# Tuning a helical minibinder against a Solirubrobacterales DUF1844 protein

The target is a DUF1844 domain-containing protein from Solirubrobacterales, possibly just one domain of it: MSTPPDMPLGPDGEPVSEEELRAAYEAQLKQLRVEDVVVQTLVSLINLAGRKAGLAPGTEDERDPEQLRMAIDGSRALLALVEDQLGPDAASLKDALSQLQMAYVQMGGTAPEATPDAGGGAGQAPPSRLWVPGQ

The starting design is an 85-residue minibinder: SRRERRRRRRIYLFLNYAILKYFRRRAESDDERRIVREMARIYDEAVEIDEADDEDDDDAFRRLGNRFFHLTQAYFIAVARRRAQ

Computed backbone of the complex, before any changes:
């Protein structure tokens, strides 16, 4: 009987036993948090919504208001699940959703009832340097 | 029109910037911070291309956008690895 060719190696260079692989997998699952998955999905929906709004370069002929509305609605629901836990860290994602909502309205859609503070990050002048990250 | 196209690109860049700000506030490990720095580099390049406003820059924007999105996935993988340690 031969060892599988892609068997992972342990810290001492020995092949990892089947029992060790199972234990490592279970430990990883135990550390996985639902809110991490929710935020990952939220980030993905924001990105896809930008494409469905025709905002991403080369996607102007792929505009789809119904798909954009679904992405916005889904993103708002996901954000509501984690907003209290994330606190101020959620602010930039809220800003992204506000911009997507505005894009949807400009396509002829109906704004939801929410009236967030119009003076959030979007109320600041958007010079090109607002786009510089890490600063 | 060209003006409308540029306006849409700026909104798209704003979406990427918002995601980048979120990741910067949450990054803890060296891997996470390295990914955020690369995303920042990509964002800065996209801003430079937008400021140049070249007529045939759509392919460059698309490539940068795809790379940026791939790095968001890599970031969450790094988060999961940190939490498993």
């Amino acid at each position: 009987m031969s060892t599988p060719p892609d068997m992972p190696l342990g810290p001492d260079g020995e092949p990892v036993s089947e029992e060790e692989l199972r234990a490592a997998y279970e430990a990883q699952l135990k550390q996985l948090r639902v809110e991490d998955v929710v935020v990952q999905t939220l980030v993905s929906l924001i990105n896809l919504a930008g494409r469905k709004a025709g905002l991403a370069p080369g996607t102007e002929d792929e505009r789809d208001p119904e798909q954009l509305r679904m992405a916005i609605d889904g993103s708002r629901a996901l954000l509501a699940l984690v907003e209290d836990q994330l606190g101020p860290d959620a602010a930039s994602l809220k800003d992204a959703l506000s911009q997507l909502q505005m894009a949807y309205v400009q396509m002829g859609g109906t704004a939801p009832e929410a009236t967030p503070d119009a003076g959030g990050g979007a109320g600041q002048a958007p010079p090109s340097r607002l786009w510089v990250p890490g600063q | 029109s060209r003006r409308e196209r540029r306006r849409r690109r700026r909104i798209y860049l704003f979406l990427n910037y918002a995601i980048l700000k979120y990741f910067r506030r949450r990054a803890e490990s060296d891997d996470e911070r390295r990914i955020v720095r690369e995303m920042a580099r990509i964002y800065d390049e996209a801003v430079e291309i937008d400021e140049a406003d070249d007529e045939d820059d759509d392919d460059a924007f698309r490539r940068l956008g795809n790379r940026f999105f791939h790095l968001t996935q890599a970031y969450f993988i790094a988060v999961a690895r940190r939490r498993a340690q």

The target offers a hydrophobic helical surface built from Val39, Val43, Leu93, Ala96 and Leu100, with polar Asn47 alongside. Around it lie the Leu55–Pro57 loop and the acidic Asp89 and Asp36. The binder lays helices 1 and 3 across this site, and also starts out touching Trp131 in the target's tail.

Every structure and outcome here comes from prediction, and none from a binding experiment. Each mutant is built on, and compared with, the best design so far, which I call the incumbent.

## The target's tail and the Leu55 loop

R10N+L13S+V47A gives a large predicted loss. Binder Arg10 and Leu13 both rest against target Trp131, and binder Val47 grazes it. The smaller replacements all let go, leaving only Asn10 brushing target Leu130. Losing this cover for the indole ring may be the cost, though binder Tyr22 also slips off target Leu93.

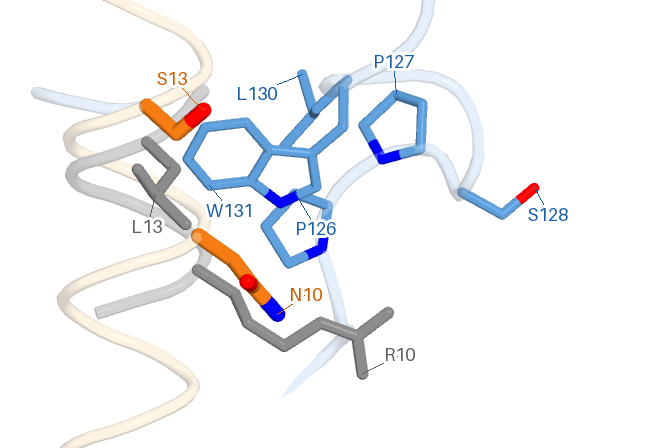
R10N and L13S near target Leu130 and Trp131, with old side chains gray, new ones orange and target residues blue. In every panel, a dashed line is a polar contact in that particular model; a bond that most other predictions lack is treated as absent in the text.

R5K+R8N brings a predicted gain. Binder Arg8 lies on target Leu55 but puts its positive charge near target Arg63. Asn8 keeps the packing without that charge, while Lys5 just reaches target Glu60, where Arg5 had no steady partner. Relief of repulsion is a plausible reason, though the changes are not separated. This mutant becomes the incumbent.

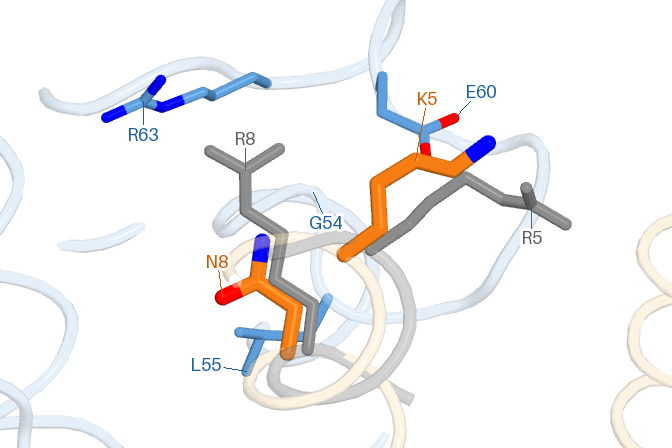
R8N and R5K beside target Leu55, Glu60 and Arg63.

## The central helical surface and its borders

With K21Q+F69L, the predicted loss is large. Gln21 gives up the contact that binder Lys21 makes with target Ser92. On helix 3, Phe69 spans target Ser44 and Asn47, whereas the smaller Leu69 reaches only Asn47. Binder Phe23 also leaves target Val43, so the packing thins on both helices.

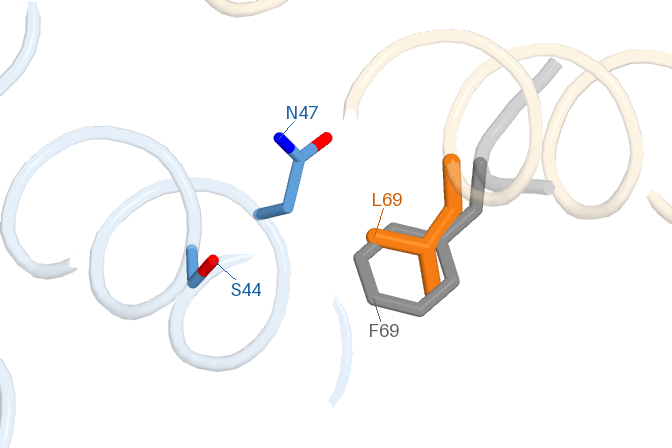
F69L beside target Ser44 and Asn47.

F14V+L15I produces a predicted loss. Binder Phe14 covers target Asp95, Gln99 and Leu130, of which valine keeps only Gln99. Ile15 holds target Ala96 and Leu100, as Leu15 does, but trades Ile46 for Gln99, and the pose shifts. Both new side chains branch close to the backbone, which probably limits their reach.

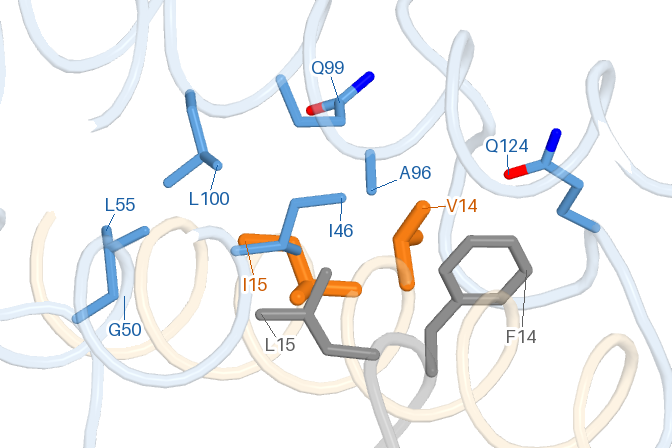
L15I and F14V among target Ile46, Ala96, Gln99 and Leu100.

L15I+R26N+G65Y also registers a predicted loss. Ile15 again misses target Ile46, and Asn26 reduces the salt bridge between binder Arg26 and target Asp89 to a hydrogen bond. Tyr65 adds packing against target Arg51, Ala56 and Thr59 where glycine had none, but the new surface apparently does not compensate.

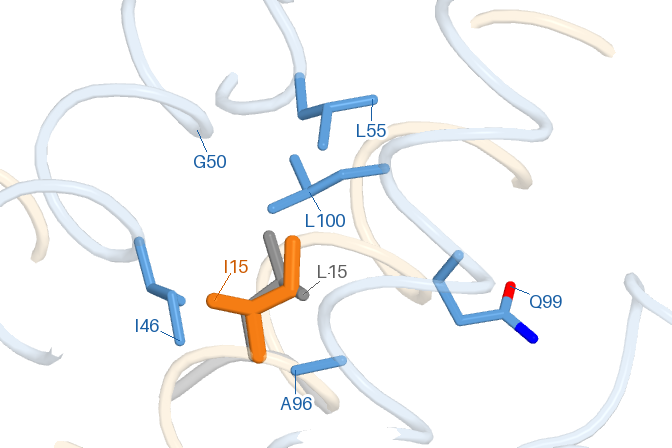
L15I near target Ile46, Ala96 and Leu100.

For Y17I+Y43F, the result is a large predicted loss. Neither binder position touches the target steadily in the incumbent or the mutant, so the contacts leave this one unexplained.

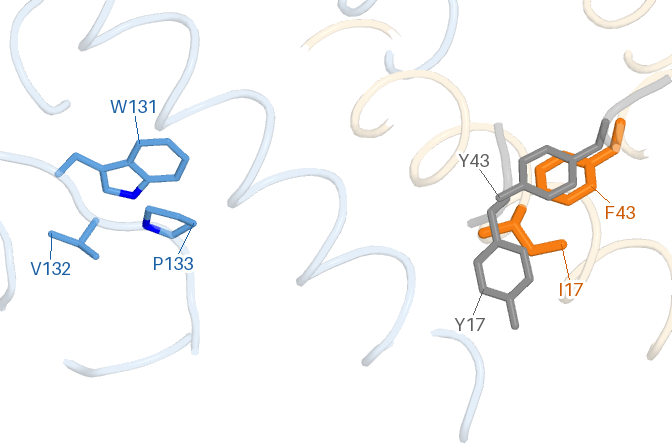
Y17I and Y43F with target Trp131, Val132 and Pro133.

R3F+D58E+T72I leaves the prediction essentially unchanged. Binder position 3 stays off the target. Glu58 loses the packing of Asp58 on target Pro57 and approaches the like charge of target Glu60. Ile72 keeps the threonine's contact with target Val43 and adds Asn47. These effects may cancel, and the incumbent stays.

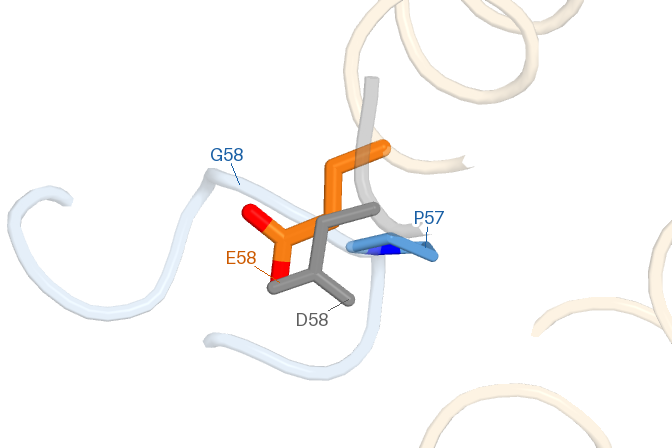
D58E beside target Pro57 and Gly58.

A predicted loss follows from R7W+F14R+F69Y. Where binder Arg7 only grazes target Gln106, Trp7 packs against it and reaches Ala122 and Gly123, hydrogen bonding to the Ala122 backbone. However, Arg14 keeps target Gln99 while exchanging Asp95 and Leu130 for Pro126, Tyr69 drops target Ser44, and the pose moves. Contacts with the probably flexible tail may be a poor substitute for the original ring packing.

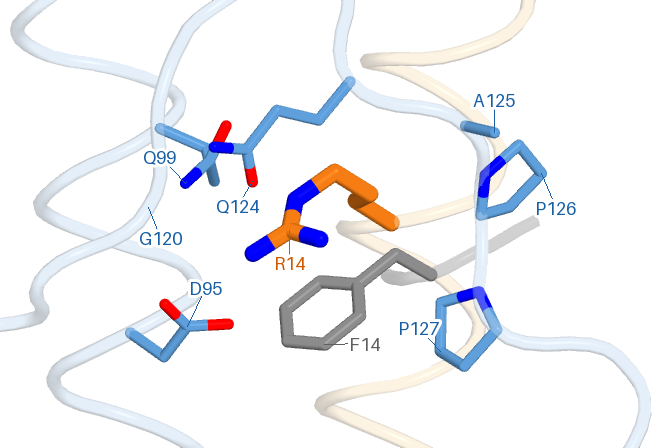
F14R with target Asp95, Gln99 and Pro126.

L15F+Y17N+R83S incurs a large predicted loss. The model cannot place this mutant reliably, so only the old contacts offer clues. Phenylalanine may crowd the space binder Leu15 fills among target Ile46, Ala96 and Leu100, and serine cannot replace the salt bridge from binder Arg83 to target Asp36. Tyr17 has no steady contact to lose.

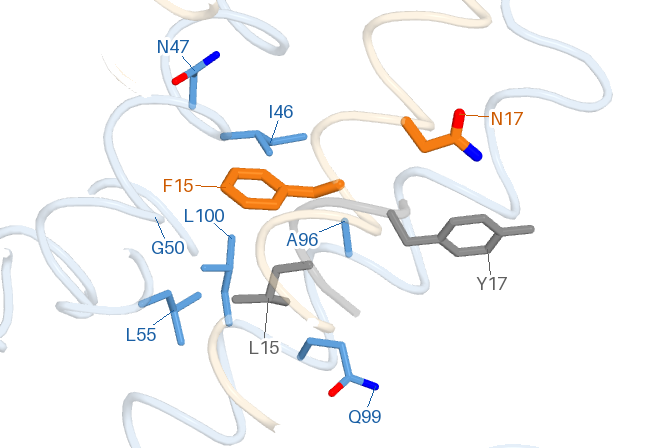
L15F and Y17N, with target Ile46, Ala96 and Leu100 drawn.

## Around target Asp89, Val43 and Asn47

N8I+Y22W+R26Y comes out as a large predicted loss, and its docking is uncertain. In the incumbent, binder Tyr22 nestles among target Val39, Leu86, Asp89 and Leu93, a space tryptophan may overfill. Tyr26 also lacks the charge to pair with target Asp89. What isoleucine does to the contact between binder Asn8 and target Leu55 cannot be read.

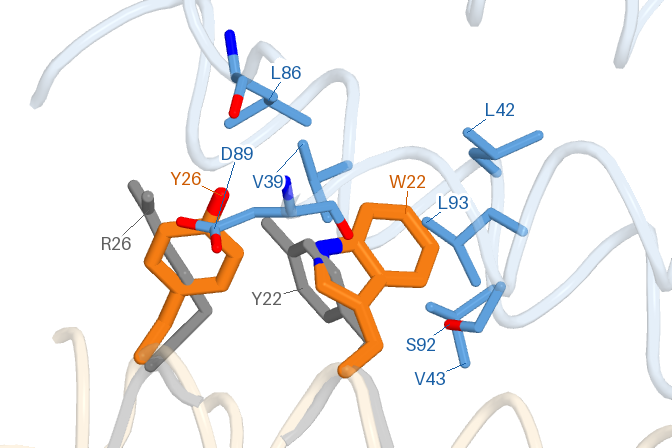
Y22W and R26Y, overlaid on the incumbent's pose, near target Val39, Leu86, Asp89 and Leu93.

Y17G+F68W+T72N yields a predicted gain. Binder Phe68 has no steady contact, but Trp68 hydrogen bonds to target Asn47. Asn72 bonds to the same residue, giving up the threonine's packing on target Val43. An amide can both donate and accept, so the indole NH and the new asparagine plausibly suit it as a pair. Position 17 remains off the target, and binder Ile19 picks up target Ile46. No change is isolated, and all three pass into the new incumbent.

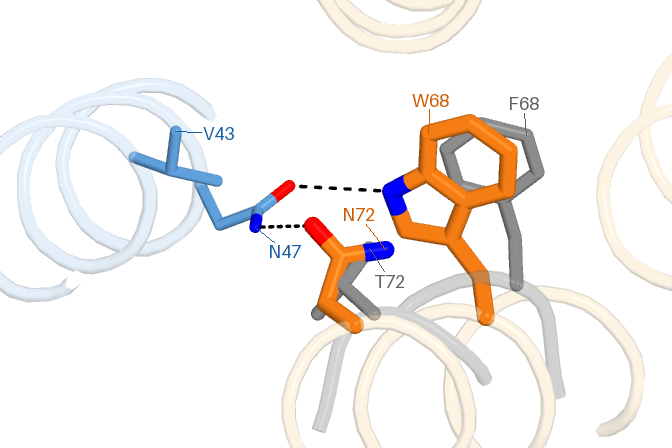
T72N and F68W beside target Val43 and Asn47.

F23I+R25H+F76Y suffers a large predicted loss, with no dependable placement of the binder. In the incumbent, binder Phe23 and Phe76 share target Val43, Phe76 also covers Val39 and Gln40, and binder Arg25 pairs with target Asp89. Shrinking one ring, adding a hydroxyl to the other or switching to a mostly neutral histidine could each be responsible.

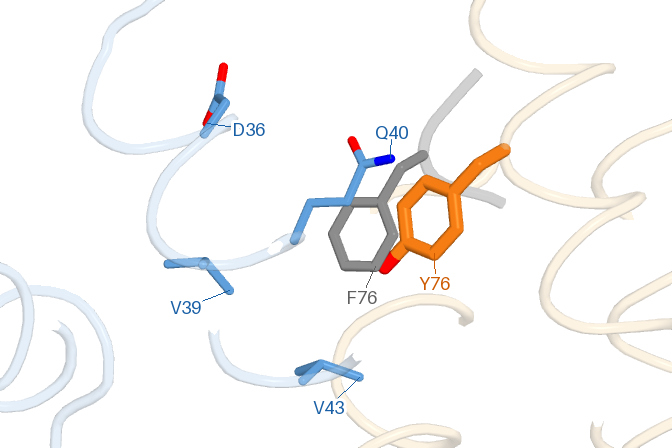
F76Y near target Val39, Gln40 and Val43.

N8D+H70F returns a predicted loss. Asp8 lies on target Leu55 just as Asn8 does, and binder position 70 makes no steady contact either way, so the contacts say little about why. One might expect an acid to suit nearby target Arg63, but no salt bridge appears.

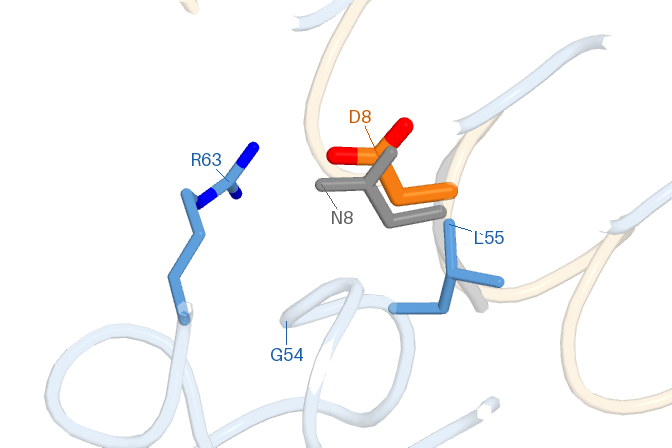
N8D beside target Leu55 and Arg63.

The predicted loss from I19P+R25Y is large. Pro19 keeps target Val43 but swaps Ile46 for Leu93, and a proline is likely to distort helix 1. Tyr25 still leans on target Asp89, without the arginine's salt bridge. Binder Tyr12 and Asn16 form new hydrogen bonds to target Asn47, while Tyr12 leaves target Pro57 and binder Tyr22 leaves target Leu93.

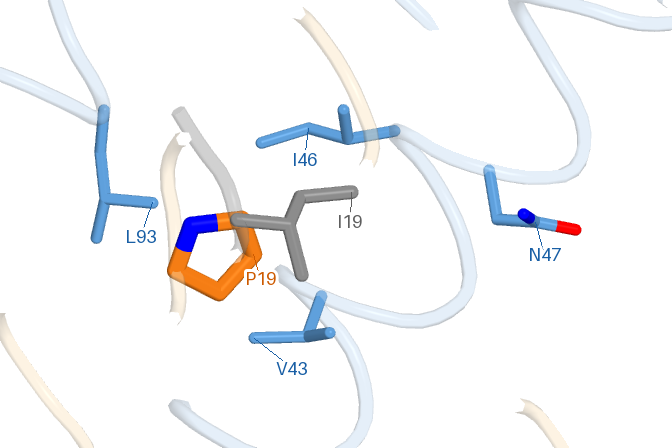
I19P among target Val43, Ile46 and Leu93.

## Along the site from Pro57 to Asp36

Y12T+L15W leads to a large predicted loss, and the mutant finds no convincing position on the target. Threonine is probably too short to follow binder Tyr12 across target Leu55, Ala56 and Pro57. Tryptophan asks for far more room than binder Leu15 occupies against target Ala96 and Leu100.

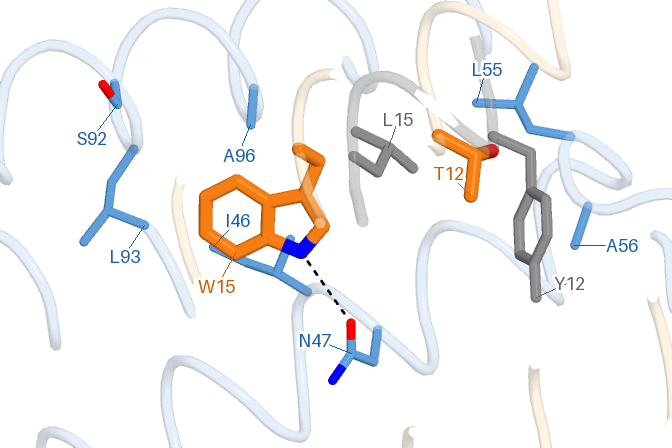
L15W and Y12T near target Leu55, Ala56 and Ala96.

R26M+R83K amounts to a predicted loss. Uncharged Met26 abandons target Asp89 altogether. Lys83 preserves the salt bridge to target Asp36 and is no longer close to the like charge of target Arg33, but it loses the arginine's packing on Gln31 and Arg33. Binder Ala18 also loses its backbone hydrogen bond to target Ser92, suggesting that this end of helix 1 loosens.

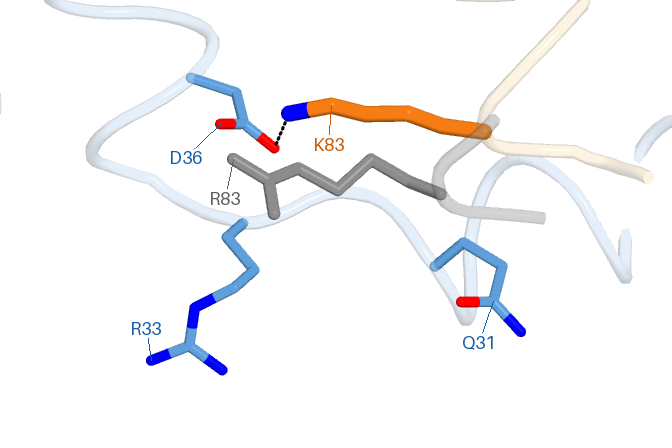
R83K beside target Gln31, Arg33 and Asp36.

From N8F+R26V+N72T comes a large predicted loss. Phe8 keeps target Leu55 and adds Ala103, but Val26 cannot reach target Asp89, and Thr72 returns to target Val43 at the expense of the hydrogen bond to Asn47. The binder shifts, taking its Ile11 off target Leu55 and its Tyr12 off target Pro57. Extra hydrophobic contact seems not to repay the lost polar pairs.

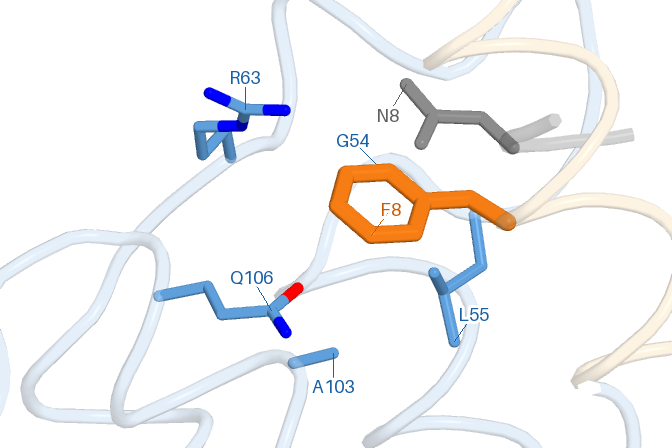
N8F near target Leu55, Arg63 and Ala103.

F14T+F76M results in a large predicted loss. Thr14 retains target Gln99 but not Asp95. Met76 touches only target Gln40, losing the phenylalanine's hold on Val39 and Val43, and binder Ile19 comes away from target Ile46. Neither replacement offers a broad, flat face, which likely explains the reduced packing.

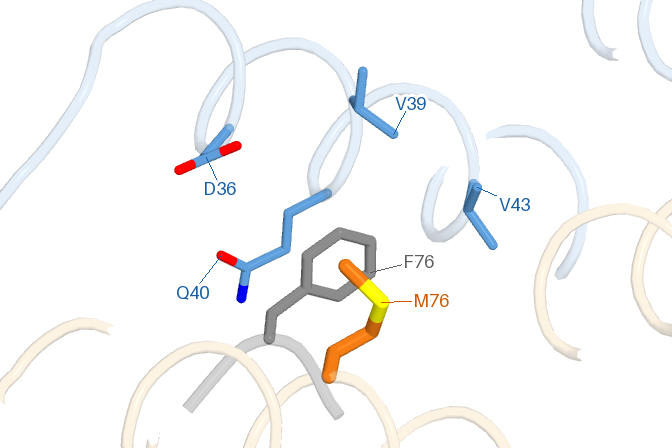
F76M beside target Val39, Gln40 and Val43.

## What the target wants

The best design overall carries R5K+R8N+Y17G+F68W+T72N, a large predicted gain over the start, and its interface is modelled with confidence: SRREKRRNRRIYLFLNGAILKYFRRRAESDDERRIVREMARIYDEAVEIDEADDEDDDDAFRRLGNRWFHLNQAYFIAVARRRAQ

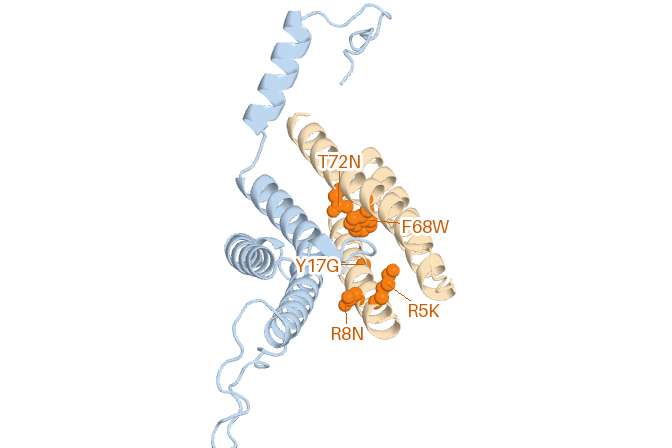
The final complex, with the target pale blue, the binder pale orange and side chains that differ from the start as orange spheres.

Because every mutant combines changes, the preferences at single positions are inferences. The predictions favor closely fitted packing along binder helix 1: Tyr12 over the target's Leu55–Pro57 loop, Phe14 on Asp95 and Gln99, Leu15 on Ala96 and Leu100, Ile19 on Val43 and Ile46, and Tyr22 among Val39, Leu86 and Leu93. Binder Phe23 and Phe76 supply aromatic cover for target Val43, and binder Ala18 and Lys21 sit against target Ser92.

Around that core, they favor arginines at binder positions 25 and 26 for target Asp89, and at 83 for target Asp36. Target Asn47 appears well served by hydrogen-bonding partners, here binder Trp68 and Asn72. At binder position 8, near target Arg63, a small neutral amide is preferred.

The changes that accompany predicted losses, and so are best avoided, include reshaping or enlarging binder Leu15, replacing its interface aromatics, neutralizing the arginines that face target acids, and putting proline into helix 1. Added bulk at the margins makes new contacts, but does not rescue the mutants that also disturb these positions.